Designing a minibinder against a CBS domain protein from Methylobacter

The site on this Methylobacter CBS domain containing protein posed a mixed chemical problem. A strand with exposed backbone groups lay beside a helix bearing both greasy and charged side chains. Burying nonpolar surface is generally favorable, but polar groups stripped of water need new partners.

The target sequence: MIVADIMTANPVTVNMDTELLVIKDIFDHVYFHHLLVENESDKTIAGVISDCDLLSALSPYIHTASETLRDIETLQKRAHQIMSRQIDTVTPTTDCNIAVQKMLDADISCLPVVGDDKVILGIVTWKDFLIHYLKQQSPKTISALL

The starting minibinder, 75 residues long: MSELEEILEKMKNATTSGELFYYLLALYRYFFKELGSKKEALEKVIEKHRKYRKNYDSKKDEKIVKELYKAIMNQ

The predicted pose of the binder on its target:
């Protein structure tokens, strides 16, 4: 089984100059936890931002009674200021066991899927593997296990 | 430029799918204030997206519209 069989194709991306206020609004309205960051000129992978990375970068006082102008200014930071730049990737033809091993060895929950020139093609996460595992738990498969 | 025209211009020219999602959500909020209905506001967003989007990509753009629909209707 290869990564292309389970990956999310055409993932949601931002560019390196995207403000954190945009990224926050995206994460507030979606159920996925990672955004891929593109290089502006060629759509190659530049980095990854998790919702945890965002949370760590923003003031905890935003939208509270204690909010100051300095707290709001954390929303004006850019994607490149908080993104992970040293990222492991896989290709669509990578064996899923290799992808799982990479995630375990690096203690990461997300792998960008890239083409030959590092153009973004997809994303694979632990959720993708869990969904695939559940799809293999058919009633007929369970019956065959005695 | 009106608020609507500013949002439309940004949506028209969005260069990443995340930015497209952000400005489609802004359009939704604009129309929801006017119409008071999630369904009617989303229909307006879809109409404006099809009409004004520069470099429409049926795979990427339609995926983002689906993500918007989930975000609005599942809340």
């Amino acid at each position: 089984m290869i990564v292309a069989d389970i990956m999310t194709a055409n993932p949601v991306t931002v560019n390196m100059d995207t403000e954190l206020l945009v990224i926050k609004d995206i994460f507030d309205h979606v159920y996925f936890h990672h955004l891929l960051v593109e290089n502006e000129s060629d759509k190659t992978i530049a980095g990854v931002i998790s919702d945890c990375d965002l949370l760590s970068a923003l003031s905890p006082y935003i939208h509270t009674a204690s909010e100051t102008l300095r707290d709001i200014e954390t929303l004006q930071k850019r994607a490149h200021q908080i993104m992970s730049r040293q990222i492991d990737t896989v290709t669509p033809t990578t064996d899923c066991n290799i992808a799982v091993q990479k995630m375990l060895d690096a203690d990461i929950s997300c792998l960008p899927v890239v083409g030959d020139d590092k153009v973004i093609l997809g994303i694979v996460t632990w959720k993708d593997f869990l969904i695939h595992y559940l799809k293999q738990q058919s009633p007929k498969t369970i019956s065959a296990l005695l | 430029m009106s608020e609507l025209e500013e949002i439309l211009e940004k949506m028209k020219n969005a260069t990443t799918s995340g930015e497209l999602f952000y400005y489609l959500l802004a359009l939704y909020r604009y129309f929801f204030k006017e119409l008071g209905s999630k369904k009617e506001a989303l229909e307006k967003v879809i109409e404006k997206h099809r009409k004004y989007r520069k470099n429409y990509d049926s795979k990427k753009d339609e995926k983002i519209v689906k993500e918007l629909y989930k975000a609005i209707m599942n809340q």

All structures and binding effects here were inferred by computation, not measured. Each variant was compared with the parent sequence, meaning the best design up to that point.

The first variant was F21L+K60R. Binder Phe21, in helix 2, had rested against target Ile26, His29 and Val30, and Lys60, in helix 4, against target Asn10. The pair appeared beneficial to predicted binding and was carried forward. Leu21 only grazed target Ile26 and Val30, while Arg60 lay near the like charge of target Lys43. These contacts did not explain the gain, and neither mutation could be credited alone.

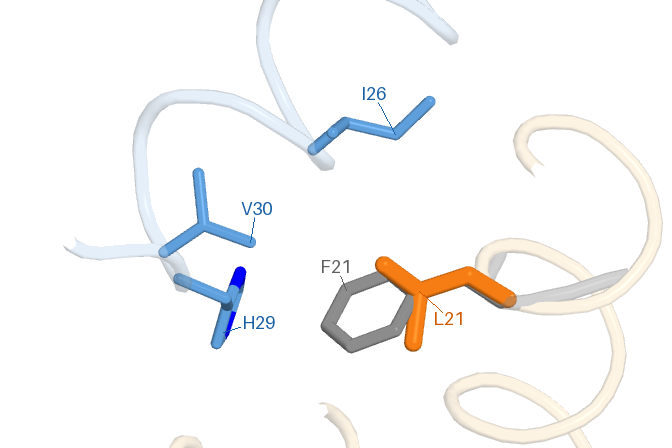
F21L beside target Ile26, His29 and Val30, with the old side chain gray, the new one orange and target residues blue. Throughout, dashed lines are the polar contacts of just the one model drawn; the text follows the consensus of the predictions, so the two can differ.

T16S+S17V altered the entrance to binder helix 2. Thr16 had hydrogen-bonded to the target backbone at Thr13 and leaned on Val14 and Asn15, while binder Ser17 bonded to that backbone at Pro11 and Thr13. For this variant, computed affinity declined steeply. No reliable bound arrangement emerged. Valine lacks serine's hydroxyl and serine lacks threonine's methyl, so lost hydrogen bonding or lost packing could have been responsible.

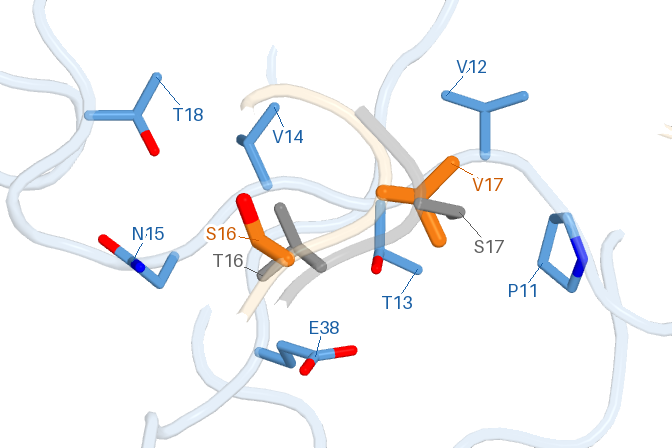
T16S+S17V laid onto the parent's pose, near target Pro11, Thr13, Val14 and Asn15.

In E19Q+R29V+Q75H, binder Arg29 in helix 2 had formed a salt bridge with target Asp25. Binder Glu19 had brushed target Thr13 and Asn15, and the terminal Gln75 target Asp28 and His29. Swapped into the parent sequence, these mutations severely impaired modelled binding. The binder could not be placed with confidence. The missing salt bridge was a plausible cause, though not isolated here.

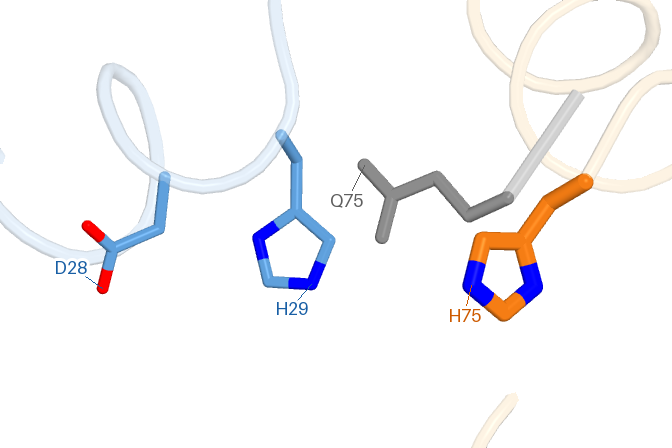
Q75H laid onto the parent's pose, near target Asp28 and His29.

L25T replaced a leucine in binder helix 2 that lay against target His29. Predicted affinity went sharply down, and the complex became uncertain. Threonine is shorter, more polar and less suited to helices, so it probably covered the histidine ring poorly or weakened the helix.

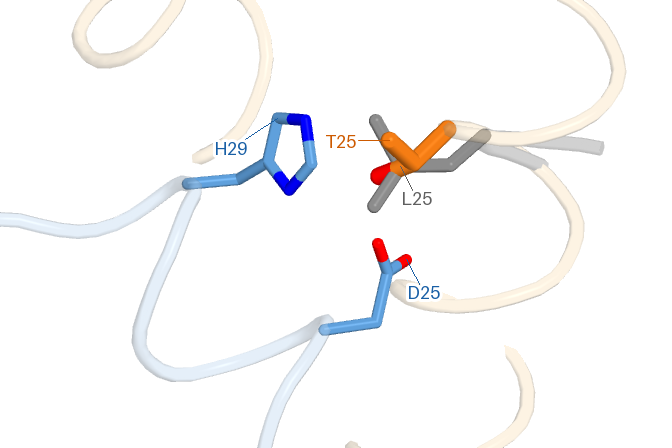
L25T beside target Asp25 and His29.

R29A changed only the binder arginine paired with target Asp25. It appeared highly detrimental to predicted binding. No dependable pose remained. Alanine favors helices, so the loss more likely reflected the missing charge and reach than damage to the fold.

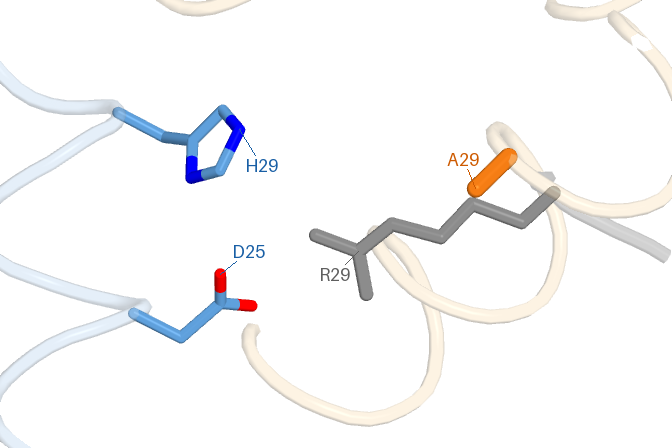
R29A beside target Asp25 and His29.

E67V replaced a glutamate in binder helix 4 that skimmed target Val30 and Phe32. Computed affinity improved, and the mutation was kept. Val67 touched the same residues just as lightly, but binder Leu21 now settled against target Ile26. Removing a charge from this nonpolar neighborhood may have let the surfaces fit more closely.

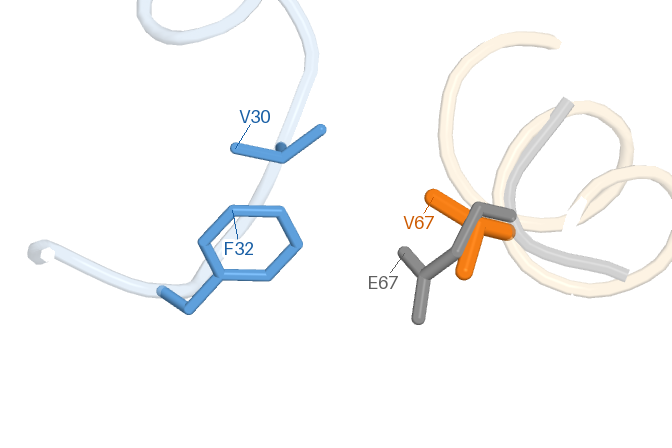
E67V beside target Val30 and Phe32.

R29I put a branched hydrocarbon in place of the binder's salt-bridge partner for target Asp25. In the parent sequence, it greatly impaired predicted binding, leaving no trustworthy pose. Hydrophobic bulk apparently could not stand in for a long, positive side chain opposite a carboxylate.

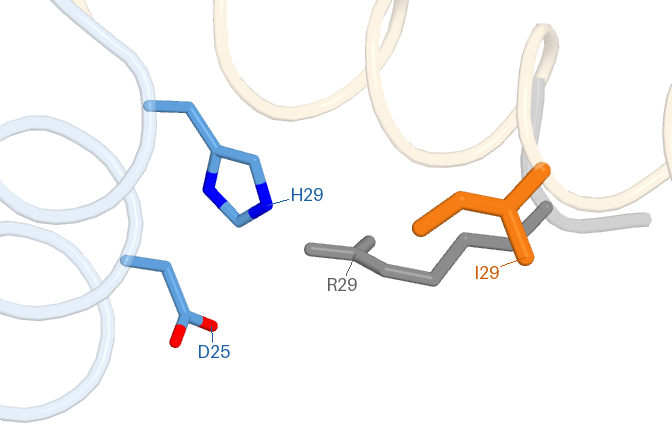
R29I beside target Asp25 and His29.

K70E reversed the charge of a lysine in binder helix 4 that had lain against target Tyr31. Expected affinity went up, and Glu70 joined the parent sequence. It made only glancing contact with the tyrosine, so packing offered no explanation for the gain.

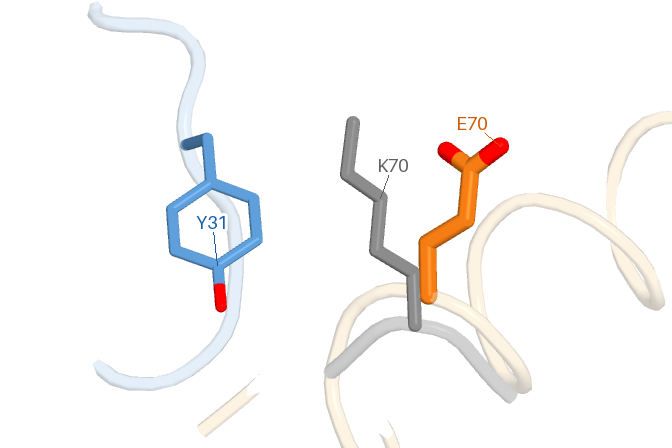
K70E beside target Tyr31.

L21F+Y22G+R29A changed the face of binder helix 2. Its Leu21 had contacted target Ile26, its Tyr22 had covered target Leu21, Val22 and Asp25, and its Arg29 had paired with that aspartate. The combination appeared strongly detrimental to modelled binding. No convincing complex resulted. R29A had been damaging alone, and glycine probably added to the cost by removing a ring and loosening the helix.

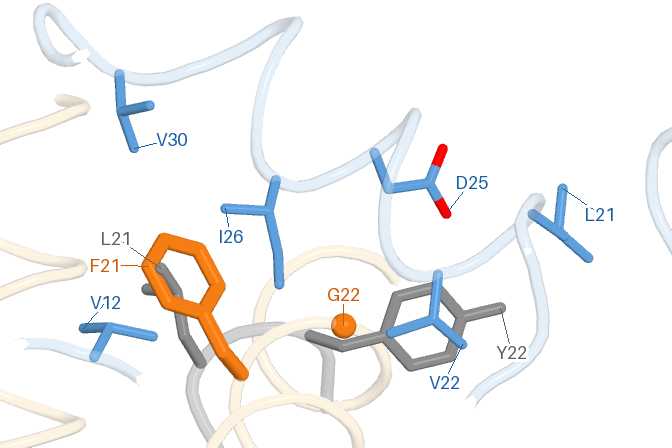
L21F+Y22G beside target Leu21, Val22, Asp25 and Ile26.

V67E restored glutamate where the binder's valine lightly touched target Val12, Val30 and Phe32. For this variant, predicted affinity declined. Glu67 grazed only Phe32 on the target, and binder Leu21 lost its packing against target Ile26. This mirrored the earlier result, supporting the inference that a peripheral residue could influence the fit nearby.

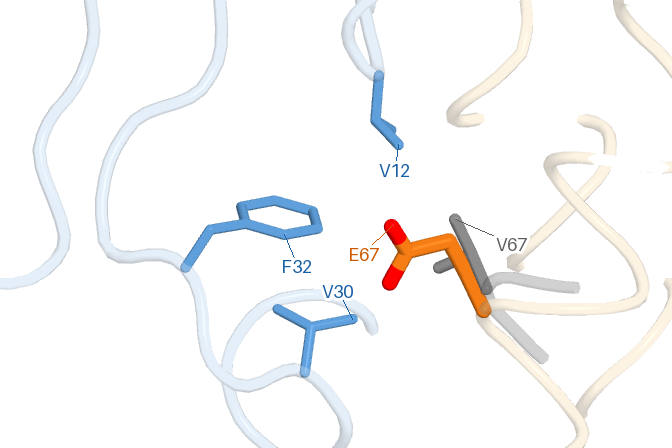
V67E beside target Val12, Val30 and Phe32.

In A26V+D61E+K63N, binder Ala26 in helix 2 and Asp61 in helix 4 had made no lasting target contact, while Lys63 hydrogen-bonded to the backbone of target Ala9. Together the mutations boosted computed binding, and all were retained. Val26 and Glu61 still lacked steady contacts, and Asn63 merely brushed target Asn10. The hydrogen bond was evidently dispensable in this combination, but the source of the gain remained unclear.

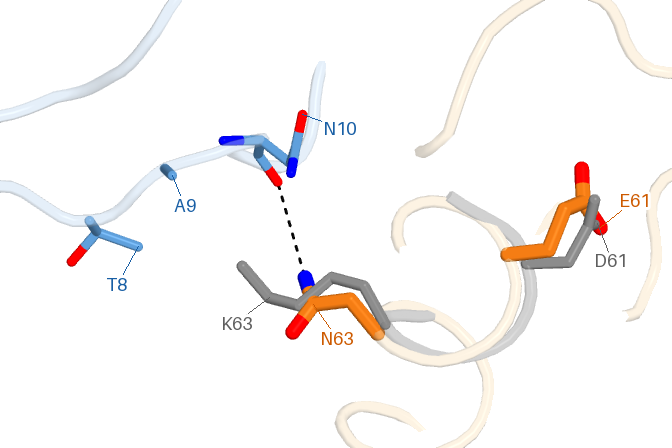
D61E+K63N near target Thr8, Ala9 and Asn10.

Next came G18Y+R60H+N63E. Binder Gly18, in helix 2, had shared a backbone-to-backbone hydrogen bond with target Thr13, while binder Arg60 sat near target Lys43 and binder Asn63 near target Asn10. Predicted affinity fell far below the parent's, and no pose could be trusted. A tyrosine probably did not fit where glycine had let the backbones meet, although the other mutations may have contributed.

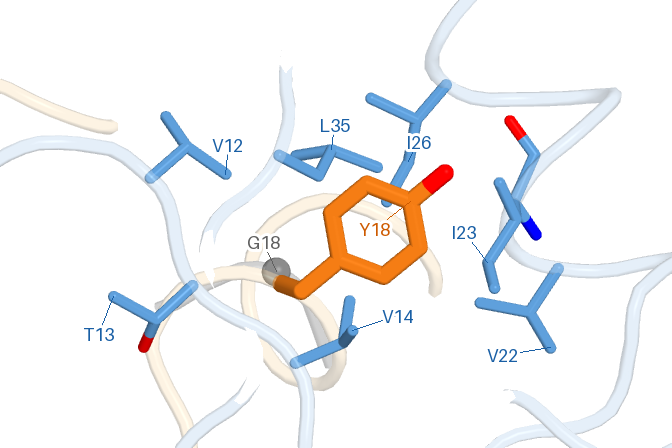
G18Y laid onto the parent's pose, near target Val12, Thr13, Val14, Val22 and Ile26.

S17K+Y22F+R60E replaced the binder serine bonded to the backbone of target Pro11 and Thr13, the tyrosine covering target Leu21, Val22 and Asp25, and the arginine near target Lys43. The set appeared very detrimental to computed binding. The binder's placement was unresolved. Exchanging a compact hydroxyl-bearing residue for a long lysine may have outweighed any relief of repulsion at binder position 60.

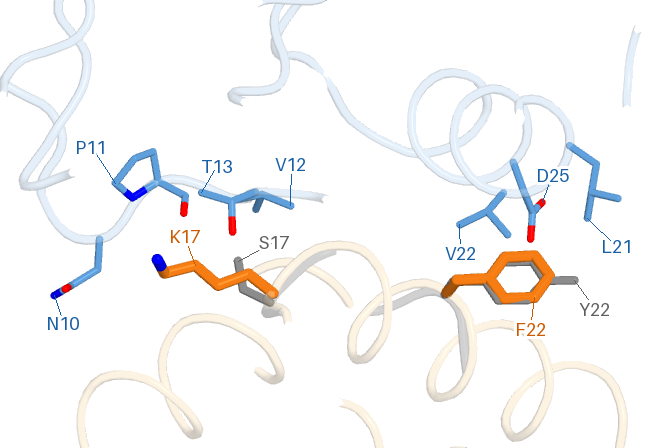
S17K+Y22F laid onto the parent's pose, near target Pro11, Thr13, Leu21, Val22 and Asp25.

In E19D+L21F+L25Y, binder Glu19 had skimmed target Thr13 and Asn15, binder Leu21 had met target Ile26, and binder Leu25 had rested on target Asp25 and His29. Modelled affinity declined greatly. Asp19 made only light contacts, Phe21 lay against target Ile26 and Val30, and Tyr25 both contacted and hydrogen-bonded to target His29. However, binder Tyr22 lost its packing against target Leu21, and binder Asn74 lost its backbone hydrogen bond and packing with target Tyr31. The larger rings may have gained local contacts at the expense of the overall fit.

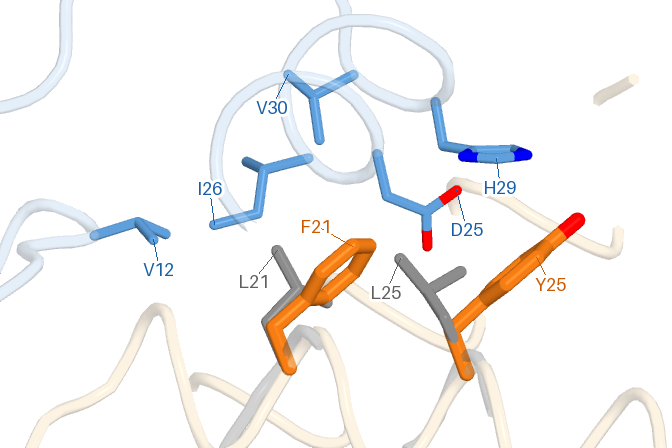
L21F+L25Y beside target Asp25, Ile26, His29 and Val30.

T16V+L21W+Y22M changed the binder threonine bonded to the target strand, the leucine against target Ile26, and the tyrosine over the target helix. Swapped into the parent sequence, they heavily impaired predicted binding. The binder shifted, with Trp21 hydrogen-bonding to target Asp25 and pressing on Ile26 and His29. Binder Val16 had no steady contact, and Met22 scarcely reached target Val22. Binder Ser17 found new partners, but both it and Gly18 lost their bonds to target Thr13, and binder Leu25 no longer packed against target His29. The new contacts apparently could not repay the loss of alignment with the strand.

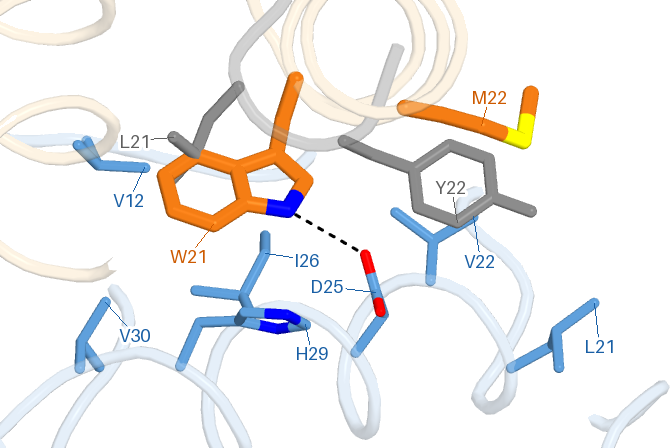
L21W+Y22M beside target Val22, Asp25, Ile26 and His29.

I72Q replaced an isoleucine in binder helix 4 that just reached target His29. Expected affinity went down. Gln72 kept the same faint contact, so the interface gave no clear reason; the isoleucine may have supported the binder's own packing.

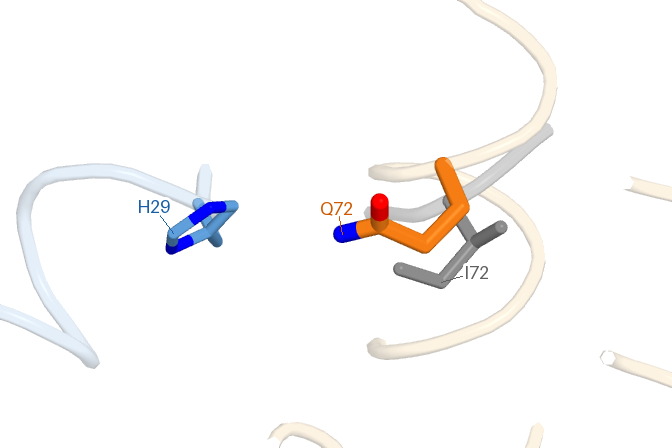
I72Q beside target His29.

The best design was therefore F21L+A26V+K60R+D61E+K63N+E67V+K70E. Its predicted binding was far better than that of the starting design, and its interface was modelled with confidence.

The final sequence: MSELEEILEKMKNATTSGELLYYLLVLYRYFFKELGSKKEALEKVIEKHRKYRKNYDSKREENIVKVLYEAIMNQ

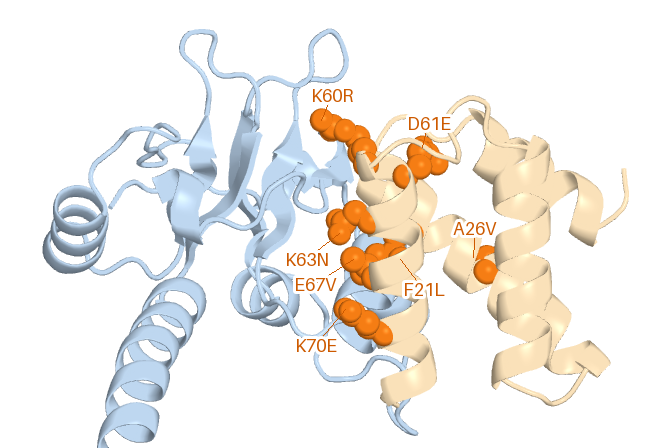
The whole final complex, with the target pale blue, the binder pale orange and side chains that differ from the start as orange spheres.

The predictions favored a binder that met the target strand around Thr13 with small residues: hydroxyl-bearing Thr16 and Ser17, followed by Gly18. Against the target helix, they favored binder Leu21 on target Ile26, binder Tyr22 across target Leu21, Val22 and Asp25, binder Leu25 on target His29, and binder Arg29 paired with target Asp25. Single mutations supported the leucine at 25 and the arginine at 29, whereas the other preferences rested on combined changes.

In binder helix 4, Ala71 and Asn74 contacted target His29 and Tyr31 respectively but were never varied. There the predictions preferred valine to glutamate at 67, glutamate to lysine at 70, and isoleucine to glutamine at 72. They disfavored variants that removed the salt bridge, replaced the small residues along the strand, or brought bulky aromatics to binder positions 21 and 25, even when those rings made new contacts.